# Mutating a minibinder against the Caldisphaera hydrolase TatD

The target is the hydrolase TatD from Caldisphaera.

Target sequence: MKFADAHSHINPIKGMGYKISEKFKSNGGWFISYVSASPWDYFDNFNGFESYRKMIEYQIKECKKSNEIGIKTVCIAGFHPEDIDFLIDKIKMSPSSVLNLGLKVIEYESNLCKDGILYGIGEVGRQHYKTMPERVAISQIILEKAFEYAKDYDCMIHMHLENADIDTVKIIDYNVNKANINNKRKIVFHHAKPSMLIEINNLGYSSTVYGIDEVLNFVLYSLPPIFMIESDFPDNPAYKKVVYPWELPTKIAEISKKFNLSEEYLYRVNIDNIKQSYGIEP

Starting minibinder: GPDGPIDLGERIRELIALAIKLIPEYPLDIADYERSVATLKVKDVDDPDDSIEEKLEKQRQRVIQKPWFIAMLLDFIGVAIRVYLER

Computed backbone of the complex, before any changes:
């Protein structure tokens, strides 16, 4: 059986970089999606837009190396809603400056997507914790702009959102319909709670679930194969409790034996759903 | 990041309070929550008597000053309230 990781990060400066893909491939991995981190994960100093551009440039090079290894790899870059809080609280930027920066960053990424260098824009979305309302509003403006680019250039979107169950899904559906996006399978609810998965699928969207035992035991036992699986690996040794991409095959194989899952079920989760969402097959 | 579910009602309330702060003549508070939903649903962002062209120009002028941020905020609030009440 071949295994996919629908959402991982990559950091060649502080982490493993493209060597993640070597270890994933040798453990049965066939596909990995690398999504941008934040500039302070890469660099000790922050120089505004230039720090985002440099980080994305490093990531793109790592994605090329990953593809050369022979694992199917896509590269996605965004402007994380949590970046807004960090930029205001730690970097001491004004909210209006953060909005302008975020819009500039996603415009840059949208042009890379139009040119075929990035596969999509992500993460974008809304904070999943309580924060100041102006910060939520900024994240929403950036998210809606990202939907415009997804419409214009047929870019994939990976979303980071609050956990408000069905209401979260319905709010996004309003936003996507307003943007007239045709291919909803390219709009991905990243790290989705299991309670949201059926509604996401019924509305034609894609979802990933976090690859921890608790989540995997529940979704693989309880639900039809309507989701993709991710590690959400930060590729940064500062993070302690992580899921590694190469752990996913072992975890899934164990749970598959436990619940006597069919080869068809696993093929749909690891291959068909990737094809429907990313348009990529082994 | 911090864990736990988000109280969508509280988030909507805080966004309404922000809108009131940014547009002092806007008559929103918690007591107006349900009235503002009815108002947003029936009333366009602009004057309902405006032609399509007049609505577009008013929207453009609002974006040029500070209203682009407010326009997006009001749109989000309207969508979120509608979803919340239809569940």

Every structure and binding outcome here was predicted by a model, and none was measured in the lab.

## Mutant 1: P2Y/L8S/D75A

The mutations fell on the binder's Pro2 in the opening loop, Leu8 in helix 1 and Asp75 in helix 2. The model could not place the starting design on the target with confidence, so none of them had known partners.

The mutant ranked worse, and the starting design remained the current lead. Its placement was uncertain too, leaving no contacts to explain the difference.

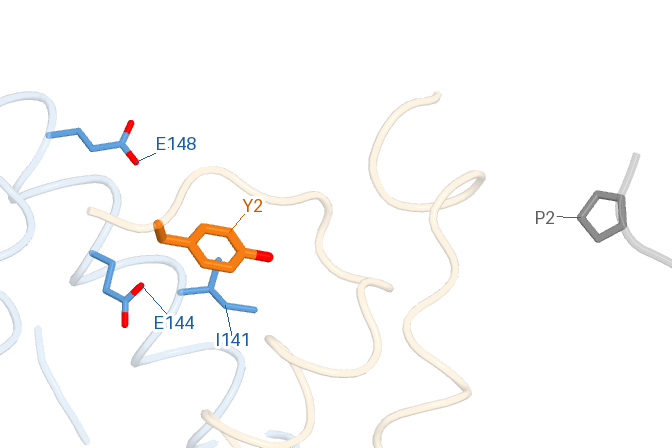
P2Y near the target's Ile141, Glu144 and Glu148, with the old binder laid onto the new pose, the old side chain in gray, the new one in orange and target residues in blue. Dashes in these pictures mark polar contacts in a single prediction; some don't hold up in repeat predictions, and the text doesn't count them.

## Mutant 2: K21R/L40G/W68F

The binder's Lys21 in helix 1 became arginine, Leu40 in a loop became glycine, and Trp68 in helix 2 became phenylalanine. Their original contacts were likewise unknown.

Predicted binding was far stronger, and this mutant became the current lead. It settled into a defined pose, with Phe68 against the target's Ile141, Arg21 just grazing the target's Glu134 and Gly40 making no lasting contact. The smaller ring may have fitted beside Ile141 more easily than tryptophan, or glycine may have relaxed the loop, but their effects could not be separated.

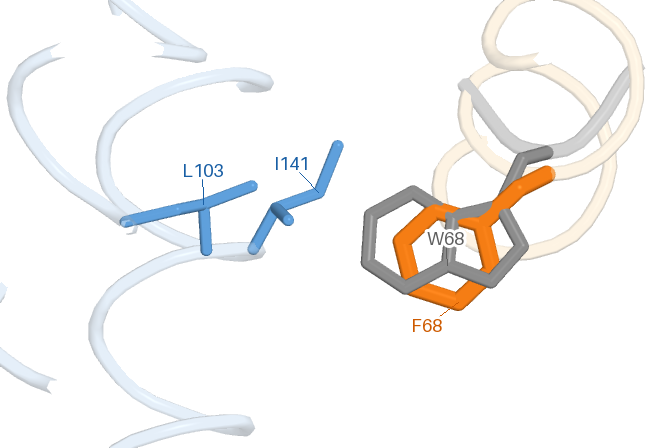
W68F with the target's Leu103 and Ile141.

## Mutant 3: G1N/I6S/Q65M

In the current lead, Gly1 had no regular partner, while Gln65 in helix 2 hydrogen-bonded to the target's Asn100. Ile6, in the opening loop, lay against the target's His128, Tyr129 and Glu162, and its backbone hydrogen-bonded to that of Asn163.

This combination scored far below the current lead, and the model could no longer place it reliably. Serine is too small and polar to replace isoleucine's packing, which may have loosened the loop. Methionine also lacks the amide that Gln65 used to reach Asn100.

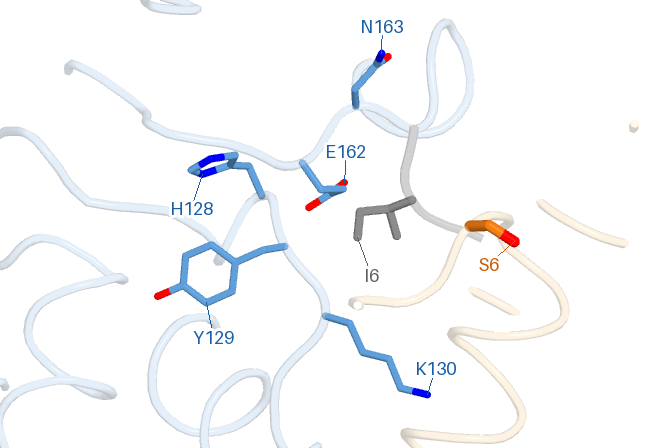
I6S laid onto the earlier design's pose, with the target's His128, Tyr129, Lys130, Glu162 and Asn163.

## Mutant 4: P24L/M72S

The binder's Pro24, in helix 1, made no consistent contact with the target. Met72, in helix 2, rested on the target's Ile141 and Glu144.

The modelled interaction got stronger, and both mutations were carried forward. Leu24 stayed clear of the target, and Ser72 kept only the contact with Ile141. Hydrogen bonds from the binder's Arg11 to the target's Tyr129 backbone and from Gln65 to Asn100 disappeared, so the contacts did not explain the gain. Replacing a proline may have steadied helix 1.

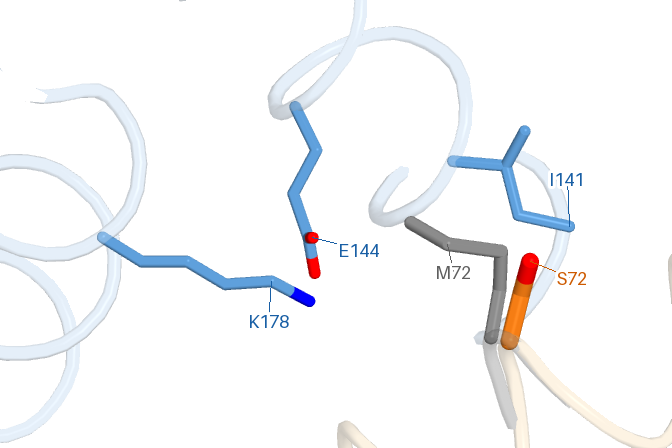
M72S with the target's Ile141, Glu144 and Lys178.

## Mutant 5: E14Q/A71S/S72D

Glu14, in the binder's helix 1, formed a salt bridge with the target's Lys130 and leaned on Pro133. In helix 2, Ala71 had no steady partner and Ser72 touched the target's Ile141.

These changes were computed to be highly unfavorable and were dropped. Gln14 still met Pro133, but the neutral amide could not form the salt bridge. The binder's Glu10 also lost its bridge to Lys130, and its Val79 came away from the target's Ile171. Ser71 made no lasting contact, while Asp72 put a charge against hydrophobic Ile141. Both the lost charge pairing and this mismatch may have contributed.

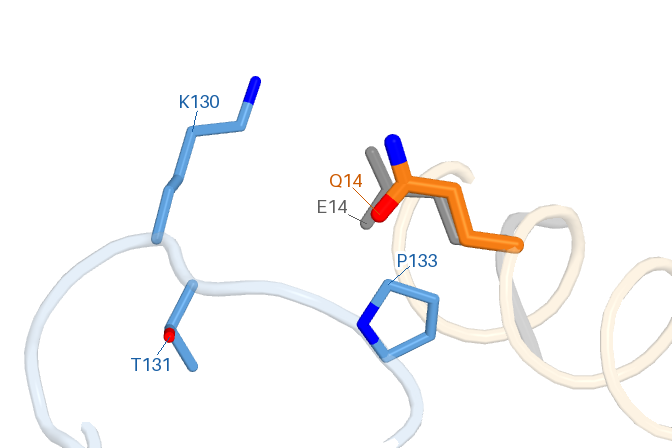
E14Q with the target's Lys130, Thr131 and Pro133.

## Mutant 6: Y26F/V45T/A80L

Neither Tyr26 in the binder's helix 1 nor Val45 in a loop engaged the target consistently. Ala80, in helix 2, only brushed the target's Ile171.

The mutant ranked better and took over as the current lead. Leu80 now packed against Ile171, while Phe26 and Thr45 remained outside the interface. Some contacts lapsed: the binder's Ile6 left His128, Leu8 left Ile171, and Arg11 lost a hydrogen bond to the Gln127 backbone. A longer hydrophobic side chain filling the space beside Ile171 is the most direct explanation for the gain, though A80L was never tried alone.

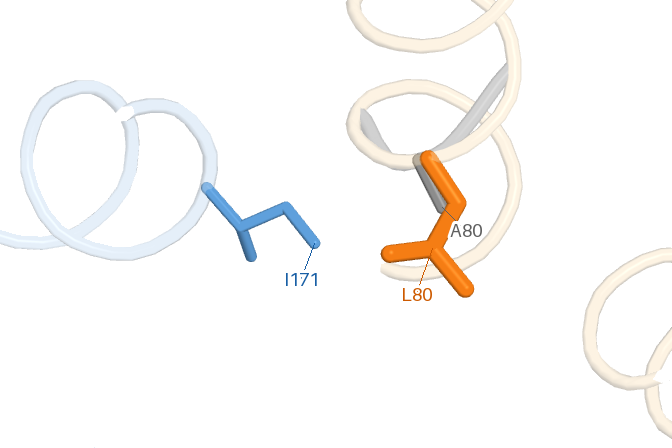
A80L with the target's Ile171.

## Mutant 7: I6V/E10K/R62K

The binder's Ile6 lay against the target's Tyr129 and Glu162, with its backbone bonded to Asn163. Glu10 in helix 1 formed a salt bridge with Lys130, and Arg62 in helix 2 rested on Ser96.

Predicted binding was much weaker, so the current lead stayed. Val6 traded packing on Tyr129 for packing on Asn163, keeping Glu162 and the backbone bond, and Lys62 still reached Ser96. Lys10, however, placed a positive charge beside the target's Lys130. Turning attraction into repulsion was probably the main cost, since the other mutations were conservative.

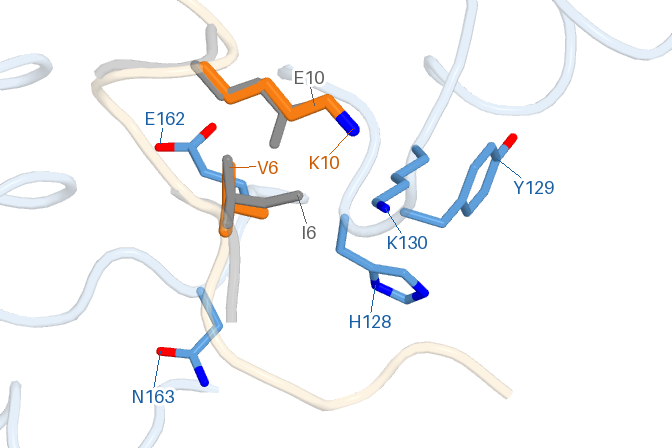
I6V and E10K with the target's His128, Tyr129, Lys130, Glu162 and Asn163.

## Mutant 8: P5D/E14L/F69N

Pro5, in the binder's opening loop, skimmed the target's Asn163, and Glu14 paired with Lys130 while touching Pro133. Phe69, in helix 2, sat in a hydrophobic patch formed by the target's Leu99, Ala137, Ile138 and Ile141.

The result ranked far worse and had no dependable pose. Leucine cannot pair with a lysine's charge, and a small, polar asparagine is a poor substitute for an aromatic ring among aliphatic side chains. The mutant probably lost a grip on each of its helices at once.

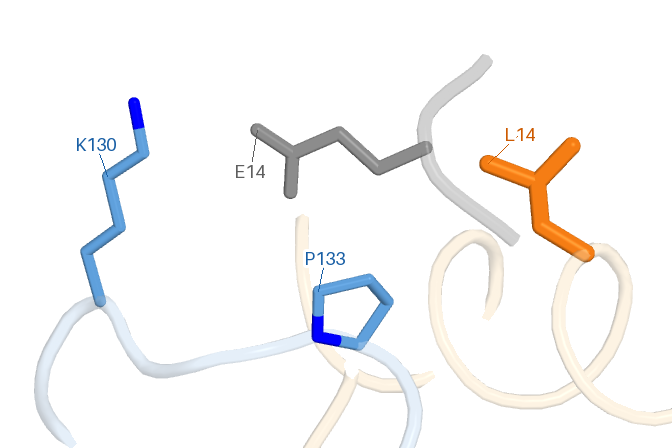
E14L laid onto the earlier design's pose, with the target's Lys130 and Pro133.

## Mutant 9: D3L/F76P/E86Q

The binder's Asp3, in the opening loop, lightly touched the target's His128, Asn163 and Lys193. In helix 2, Phe76 packed against Arg126 and Gln140, and Glu86 hydrogen-bonded to Tyr174.

The modelled interaction weakened sharply, and the binder's position became uncertain. F76P is the likeliest cause. Besides removing a broad packing surface, it introduced proline, which has no backbone NH to continue a helix's hydrogen bonds, into the helix that carried much of the interface.

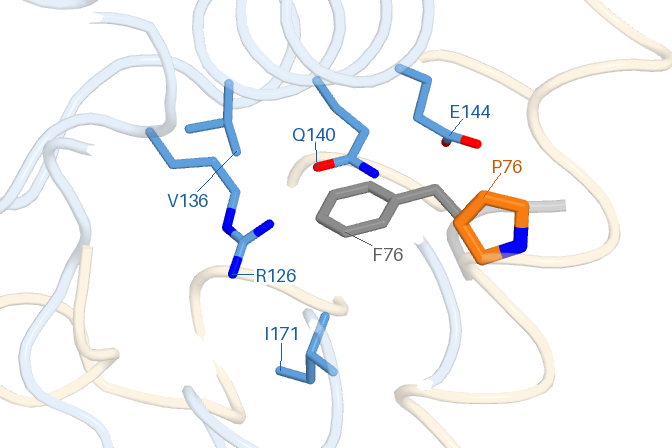
F76P laid onto the earlier design's pose, with the target's Arg126, Val136, Gln140, Glu144 and Ile171.

## Mutant 10: E14D/F69N/V83I

Here the binder's Glu14, partner of Lys130 and Pro133, was shortened, and Phe69, on the patch around Leu99, became asparagine. Val83 in helix 2, nestled among the target's Asp167, Lys170, Ile171 and Tyr174, was enlarged.

This mutant scored well below the current lead, by a large margin. Asp14 touched Pro133 but made no salt bridge, suggesting that reach mattered as well as charge. Asn69 retained only Ile141, and Ile83 lost Tyr174.

The binder's Glu10 gained packing on Lys130, and Arg11 regained its bond to the Gln127 backbone. However, Asp46, Arg62 and Glu86 let go of the target's Ser97, Ser96 and Tyr174, respectively. Both mutants containing F69N fell heavily, which points to the ring's importance, although both also altered Glu14.

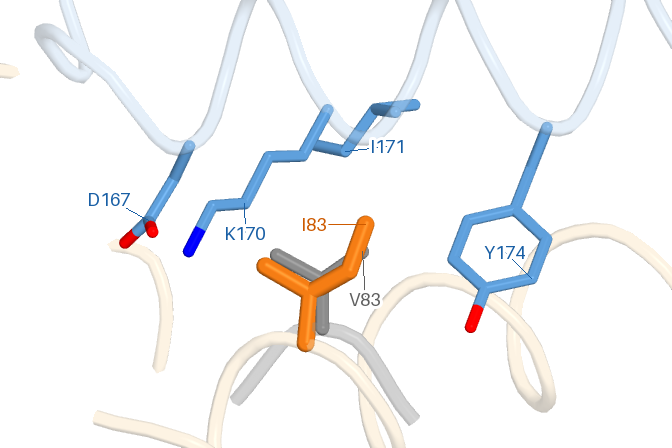
V83I with the target's Asp167, Lys170, Ile171 and Tyr174.

## Mutant 11: E14H/D46M

Glu14, the binder residue bridging to Lys130, was changed together with Asp46. From the loop between the helices, Asp46 hydrogen-bonded to the side chains of the target's Ser94 and Ser97 and to the Ser94 backbone.

Predicted binding was weaker, and neither mutation was kept. His14 preserved the Pro133 contact without the salt bridge, and Met46 merely rested on Ser94. The binder's Ile6 recovered its contact with His128, but added packing apparently could not replace the polar interactions. The drop was milder than for the other Glu14 mutants, suggesting that their accompanying mutations had done part of the damage.

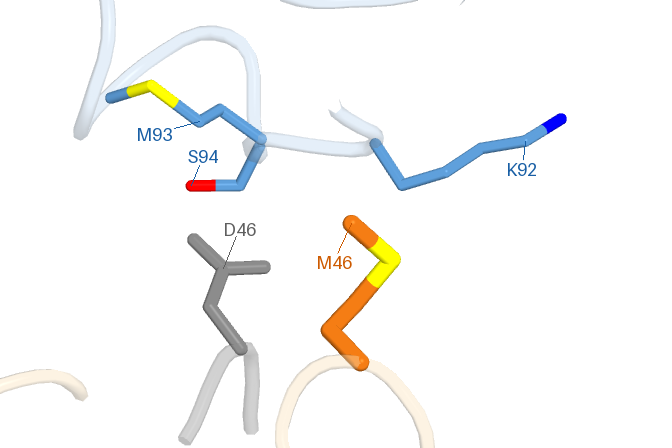
D46M with the target's Lys92, Met93 and Ser94, with the old binder laid onto the new pose.

## Mutant 12: L8Y/R11Q

Both positions lay in the binder's helix 1. Leu8 touched the target's Asp167. Arg11 packed on Val136 and formed a salt bridge with Glu162, while sitting near the similarly charged Arg126.

The pair was computed to be unfavorable, leaving the current lead in place. Tyr8 hydrogen-bonded to Glu162 and spread across Glu162, Ala164, Asp167 and Ile171. Gln11, though, lost the salt bridge and hardly reached Val136. The binder's Ile6 also lost its backbone bond to Asn163, and its Asp75 came near the target's Glu144, another negative charge. These costs seem to have outweighed the new contacts and any relief from repulsion by Arg126.

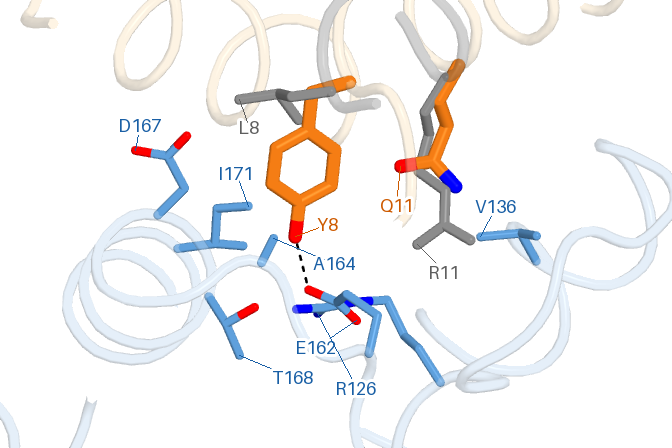
L8Y and R11Q with the target's Arg126, Val136, Glu162, Ala164, Asp167, Thr168 and Ile171.

## Mutant 13: D46M/R62L/V83Y

The binder's Asp46 held the target's Ser94 and Ser97, and Arg62 lay on neighboring Ser96. Val83 fitted among Asp167, Lys170, Ile171 and Tyr174.

The mutant ranked far worse, with no placement the model trusted. D46M had appeared in mutant 11 without destroying the pose, so R62L or V83Y probably added to the loss. Tyrosine may have been too bulky for valine's site, and leucine may have suited the polar serine patch poorly.

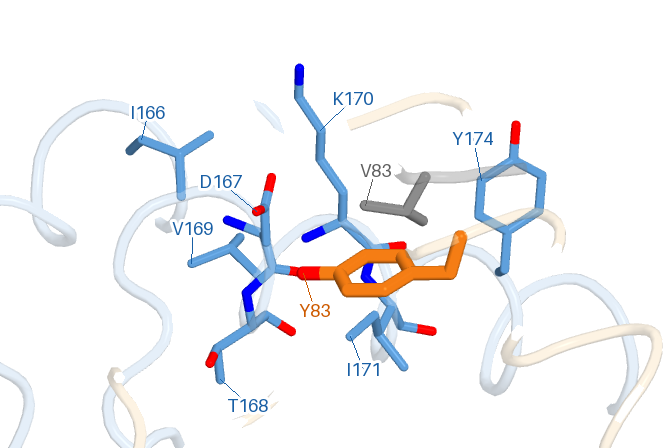
V83Y laid onto the earlier design's pose, with the target's Ile166, Asp167, Thr168, Val169, Lys170, Ile171 and Tyr174.

## Mutant 14: L8Y/D46G

The binder's Leu8, which touched the target's Asp167, again became tyrosine. Asp46, hydrogen-bonded to Ser94 and Ser97, became glycine.

The modelled interaction got weaker, and the mutations were discarded. Tyr8 made the same broad contacts as in mutant 12, including the hydrogen bond to Glu162, while Gly46 had no lasting hold on the target. Losing the serine bonds plausibly hurt. But the binder's Asp75 again approached the target's Glu144, so tyrosine may have carried its own cost by shifting the interface.

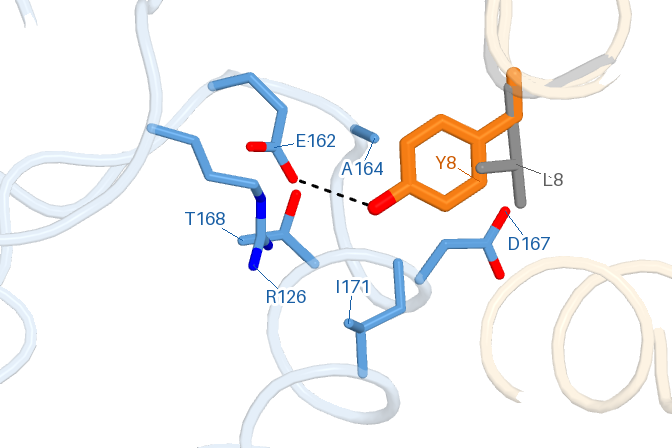
L8Y with the target's Arg126, Glu162, Ala164, Asp167, Thr168 and Ile171.

## The final design

The best design overall was mutant 6, carrying K21R/P24L/Y26F/L40G/V45T/W68F/M72S/A80L. It ranked far better than the start and had a confidently predicted interface.

Final sequence: GPDGPIDLGERIRELIALAIRLILEFPLDIADYERSVATGKVKDTDDPDDSIEEKLEKQRQRVIQKPFFIASLLDFIGVLIRVYLER

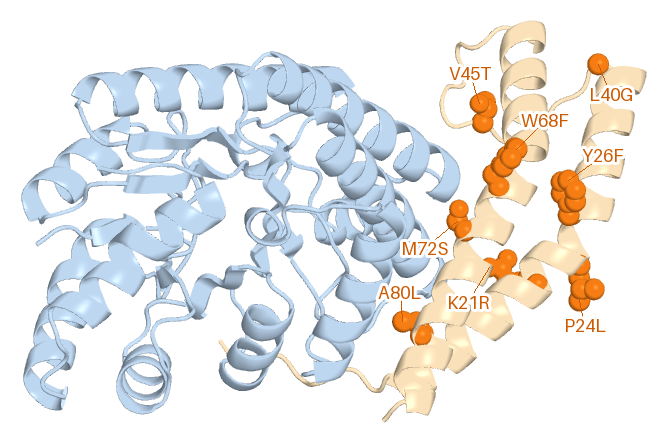
The whole final complex, with the target in pale blue, the binder in pale orange and the side chains that differ from the start as orange spheres.

## What the predictions favor against TatD

Because mutations came in groups, each preference is an inference. Along the binder's helix 2, the predictions favor hydrophobic side chains sized to their sites. Phe69 covers the target's Leu99, Ala137, Ile138 and Ile141, and Phe76 lies on Arg126 and Gln140. Val79, Leu80 and a compact Val83 gather around the target's Ile171.

They also favor polar partners with the right charge and reach. The binder's Glu10 and Glu14 pair with the target's Lys130, Arg11 with Glu162, Asp75 with Lys178, and Arg87 with Asp167. Asp46 hydrogen-bonds to Ser94 and Ser97, and Glu86 to Tyr174. In the opening loop, Ile6 packs on Tyr129 while its backbone bonds to Asn163.

The predictions argue against a positive charge facing Lys130, a shorter or neutral residue at binder position 14, and a nonpolar one at 46. They also disfavor asparagine at 69, aspartate at 72, proline within helix 2 and extra bulk at 83. Added contacts, such as those of Tyr8, are not expected to help when they come at the expense of an existing salt bridge or hydrogen-bond network.